Designing a nanobody against prolyl aminopeptidase

The surface this nanobody covers on prolyl aminopeptidase is largely helical, with small alanines and an exposed phenylalanine beside a lysine and an arginine. Neighboring loops add tyrosines and glutamates.

Target sequence: MAEVVTRDGVVEYTFVEGDVSLAPLVFVHGGTGSVATWNRFPRLLAARTGRRALLFSRLGNGFSSPLKAPRTSRYVHEEGQERLPELLDLLGVQRPVVVGHSDGGSMALLYASVRPVEAVVALGPHLYCEESTVRGVRAARTSFDAGGAFAKRVALVHANPRLVVQGWSDVWLSPEFGDWSIEGDVEVEAPVLLIQGDQDEYGSLRQLDAAERVLRGPVRREVIEGGGHYQHMAEEPERLVEIIGAFLAEHADSHAAGKAQV

Starting nanobody: QVQLVQSGGGLVQAGGSLRLSCAASVRDFSIYDMGWYRQAPGKQRELVADIWLNGTTSYADSGKGRFTISRDNAKNTVYLQMNRLKPEDTAVYYCHATNFEELYVNAWGQGTQVTVSS

All structures here are models, and every verdict on binding is predicted from them rather than measured. Numbering runs sequentially along each chain, without an antibody scheme. Each trial is compared with the parent sequence, the best design up to that point.

1. What does D33F do in CDR1? It is strongly disfavored by the calculation. The binder's D33 rests against target A149, and with phenylalanine there is no reliable model of the complex. A bulky, uncharged ring may be a poor fit beside the target's basic K152 and R153.

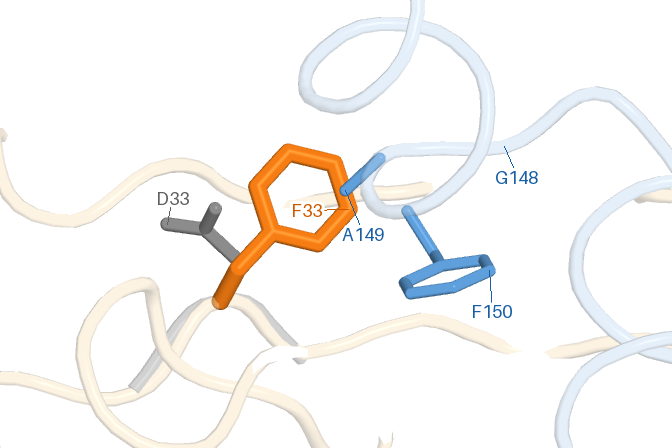
D33F overlaid on the parent's pose near target A149 and F150, with the old side chain gray, the new one orange and target residues blue. Here and below, any dashes link polar atoms that lie close in one sampled model; a bond that most other predictions lack is treated as absent in the text.

2. How does D50Y in CDR2 fare with T98E and V105A in CDR3? Predicted affinity falls sharply, and the binder finds no convincing placement. In the parent, D50 forms a salt bridge with target K152, T98 lies against target A149 and F150, and V105 grazes target E201. Losing the bridge or burying a charge could each be costly.

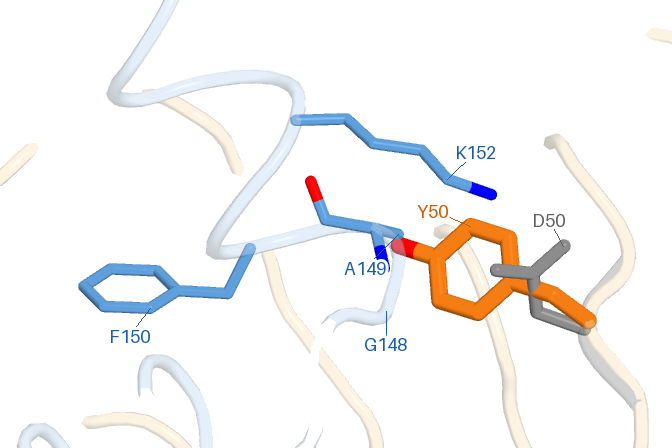
D50Y overlaid on the parent's pose near target A149 and K152.

3. What about T98V, Y104G and N106A, all in CDR3? The calculation strongly disfavors them, leaving the pose uncertain. Together they remove the T98 hydroxyl, the Y104 ring that meets target Y230, and the N106 amide that hydrogen-bonds to target S143. No single substitution can be blamed.

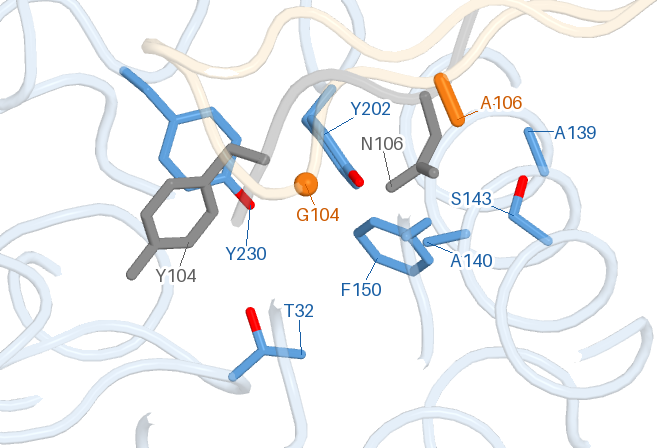
Y104G and N106A with target S143, F150, Y202 and Y230.

4. What follows from H96N, at the base of CDR3? It is expected to reduce affinity. Histidine sits against target S143, which the smaller asparagine scarcely reaches, suggesting that the ring fills useful space. Binder E101 also loses its backbone hydrogen bond to target N39, although binder Q1 gains a bond to target Q199.

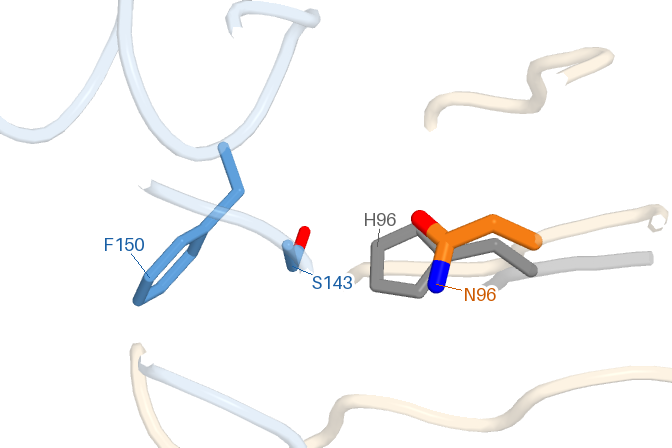
H96N beside target S143 and F150.

5. How do D50M, N99W and N106F fare together? They are heavily disfavored by the calculation, with no dependable pose. Methionine cannot keep the salt bridge to target K152, and large rings replace N99, which skims target A234, and N106, which nestles against target A139, A140 and F150. Lost polar bonds and crowding are both plausible causes.

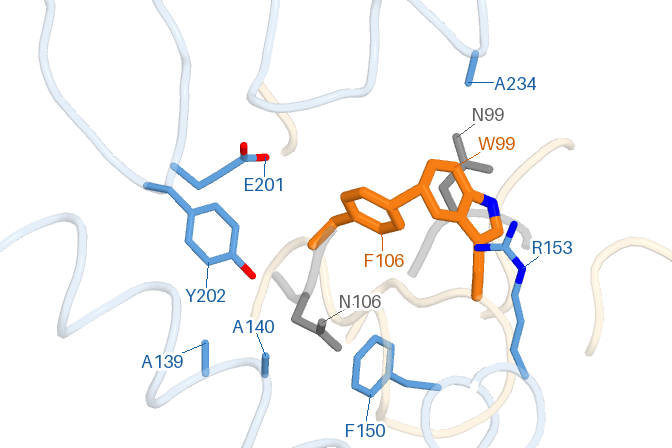
N99W and N106F overlaid on the parent's pose near target A139, A140, F150 and A234.

6. What does I31R bring to CDR1? It is expected to enhance affinity, and joins the parent sequence. Isoleucine only brushes target E235, and arginine makes no lasting contact in this model. A positive charge near that glutamate may help, but the contacts do not explain the gain.

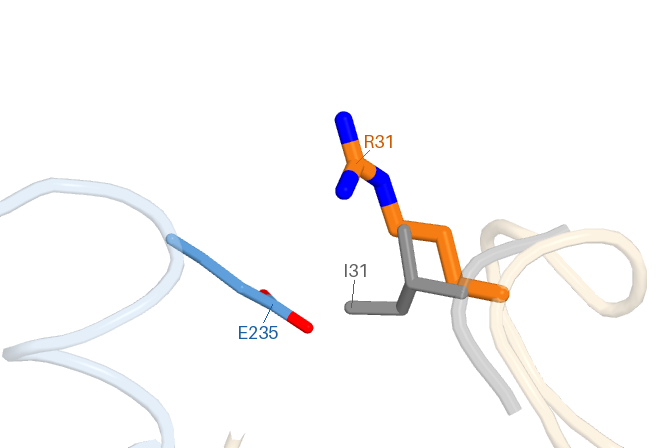
I31R near target E235.

7. Where do D33Q, T98V and E101N lead? They are expected to reduce affinity greatly, and no trustworthy pose emerges. In the updated parent, D33 forms a salt bridge with target R153, which neutral glutamine cannot preserve. That loss is inseparable from the changes at T98, against target F150, and E101, beside target N39.

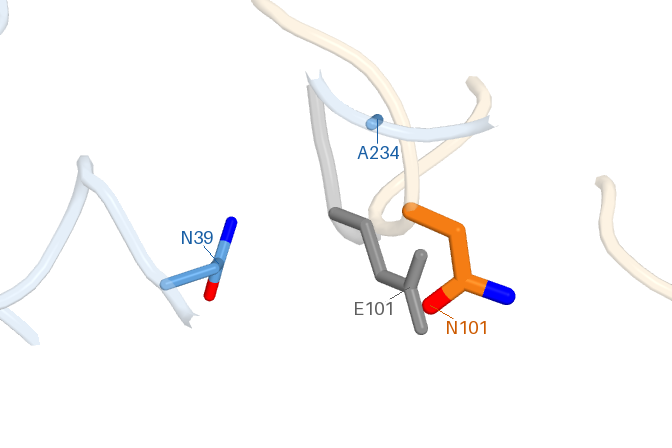
E101N overlaid on the parent's pose near target N39 and A234.

8. And W52M in CDR2, with F100W and N106W in CDR3? The calculation disfavors the set by a wide margin and cannot place the binder with confidence. The parent's W52 leans on target A149, K152 and R153, and F100 on target R153. Tryptophan may be too large for the spot N106 occupies beside target A139 and A140, though this is not tested alone.

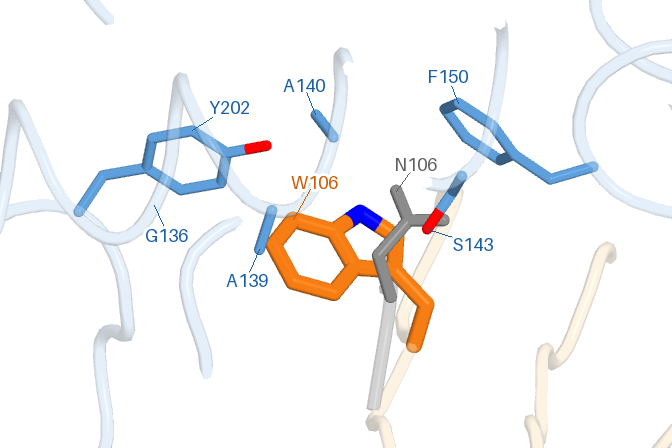
N106W among target A139, A140, S143 and F150.

9. What happens with E101L in CDR3? Affinity is expected to drop. The backbone hydrogen bond to target N39 disappears, and binder L103 loses its packing against target R153 and V154. Binder Y104 picks up new contacts, so the loop may settle into a less useful position.

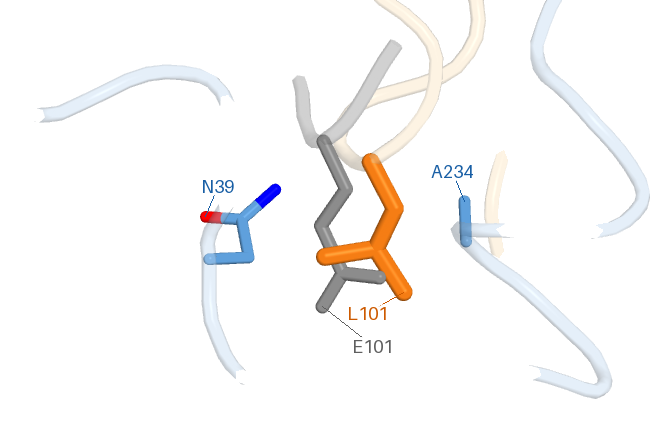
E101L near target N39 and A234.

10. How does CDR3 respond to Y104G, V105N and N106V? The trio is favored by the calculation, and all three are carried forward. Glycine gives up the ring's packing but keeps the backbone hydrogen bond to target Y202, while N105 now rests on target Y230. V106 fits against target A139, A140, S143 and F150, a mostly nonpolar patch that plausibly suits valine. Its amide predecessor's bond to target S143 is gone, but binder H96 gains one. Y104G also appears in trial 3, so the accompanying substitutions matter.

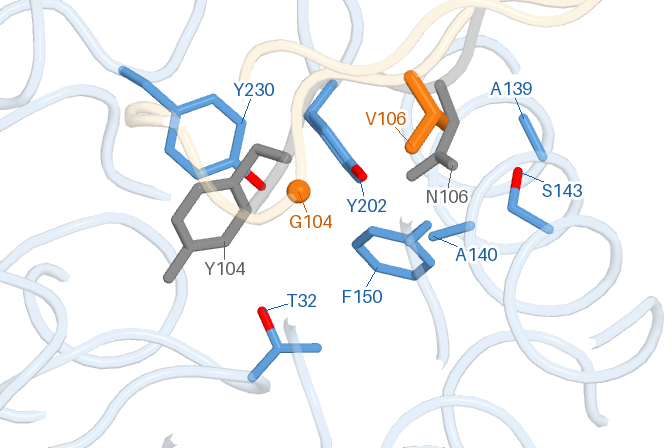
Y104G and N106V with target A139, S143, F150, Y202 and Y230.

11. What does V106L do at that patch? It is expected to reduce affinity. Leucine touches the same target residues as valine, so the contacts alone offer no explanation. The shorter, beta-branched valine may simply fit more comfortably.

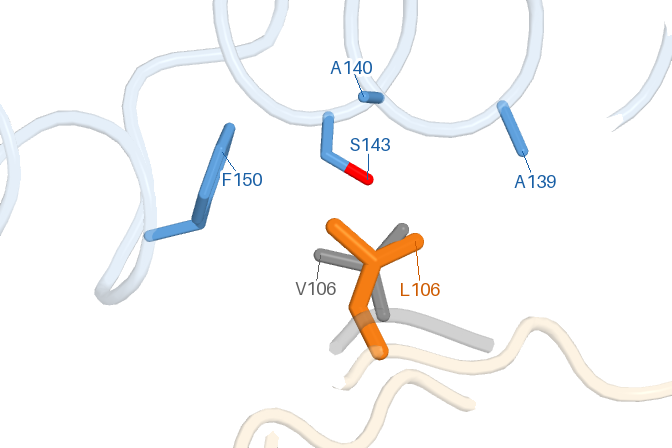
V106L against target A139, A140, S143 and F150.

12. What comes of D33E, E101W and N105H? Predicted affinity is essentially unchanged, and the parent sequence stays. E33 keeps the salt bridge to target R153. W101 retains the backbone bond to target N39 and adds packing on target A234 and E235, while H105 trades target Y230 for a hydrogen bond to target E201. Losses at binder D50 and W52, against target A149 and K152, may offset these gains.

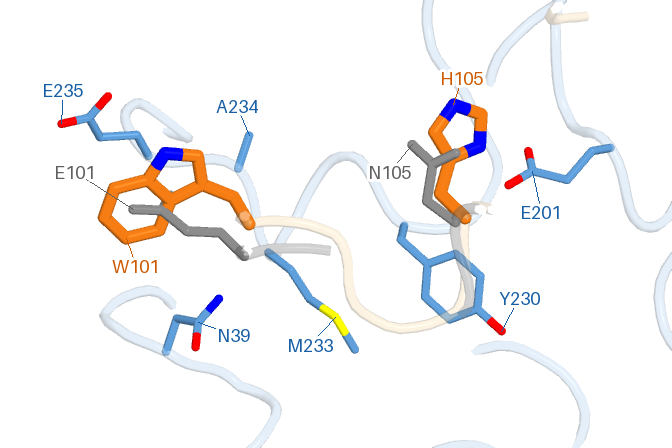
E101W and N105H with target N39, E201, Y230, A234 and E235.

13. What about W52L alone in CDR2? The calculation favors it, and it enters the parent sequence. Tryptophan lies against target A149 and K152, whereas leucine only just reaches A149. Reduced contact does not account for the gain, though a smaller side chain might relieve crowding.

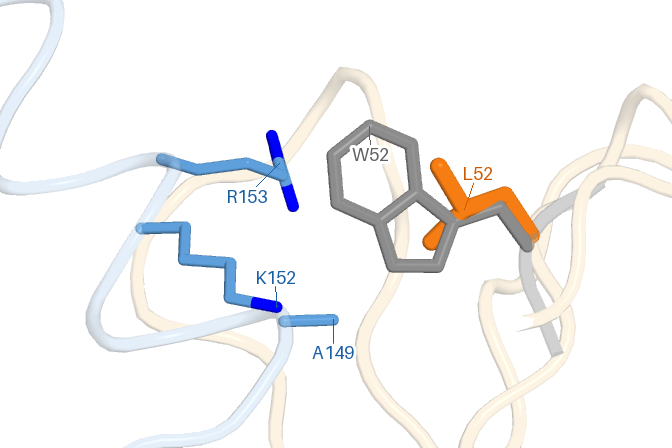
W52L near target A149, K152 and R153.

14. What does H96A do in CDR3? It is expected to reduce affinity sharply. Histidine both touches and hydrogen-bonds to target S143, and alanine holds no stable contact. Binder E101 again loses its bond to target N39, and binder E102 leaves target M233. As with H96N, the histidine appears to help position the loop.

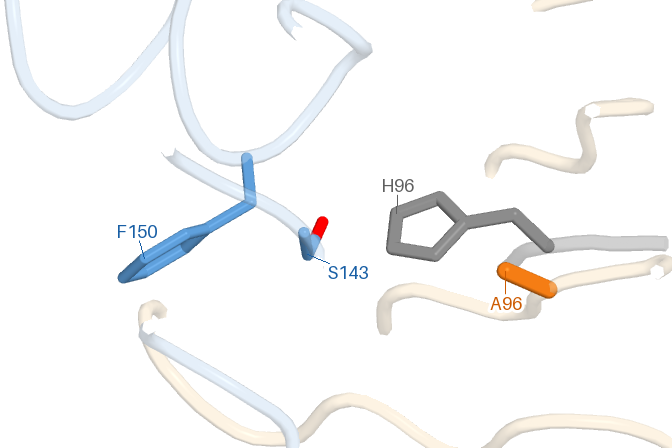
H96A beside target S143 and F150.

The best design overall comes from trial 13 and carries I31R, W52L, Y104G, V105N and N106V. It is strongly favored by the calculation over the start, and its interface is modeled with confidence.

Final nanobody: QVQLVQSGGGLVQAGGSLRLSCAASVRDFSRYDMGWYRQAPGKQRELVADILLNGTTSYADSGKGRFTISRDNAKNTVYLQMNRLKPEDTAVYYCHATNFEELGNVAWGQGTQVTVSS

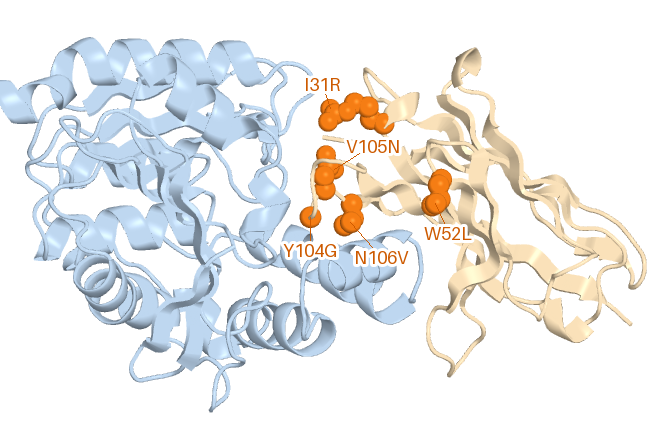
The final complex, with the target pale blue, the binder pale orange and side chains that differ from the start as orange spheres.

What does this target want from a binder? The predictions favor close packing around target A139, S143 and F150, with histidine at binder position 96, compact valine at 106 and framework W108 alongside. The binder's T98, F100 and L103 cover target F150, R153 and V154, while framework Y37, R45 and L47 cover the stretch from target T142 to G148. Backbone bonds from binder 101 and 104 to target N39 and Y202 persist, with glycine at 104 favored in the company of N105 and V106.

The predictions also favor arginine at binder 31, an acidic side chain at 33, and leucine over tryptophan at 52. They argue against shrinking H96, enlarging V106, or placing phenylalanine at 33 or leucine at 101. Keeping D50 is cautious, although it is replaced only in combinations and makes no steady target contact in the final model.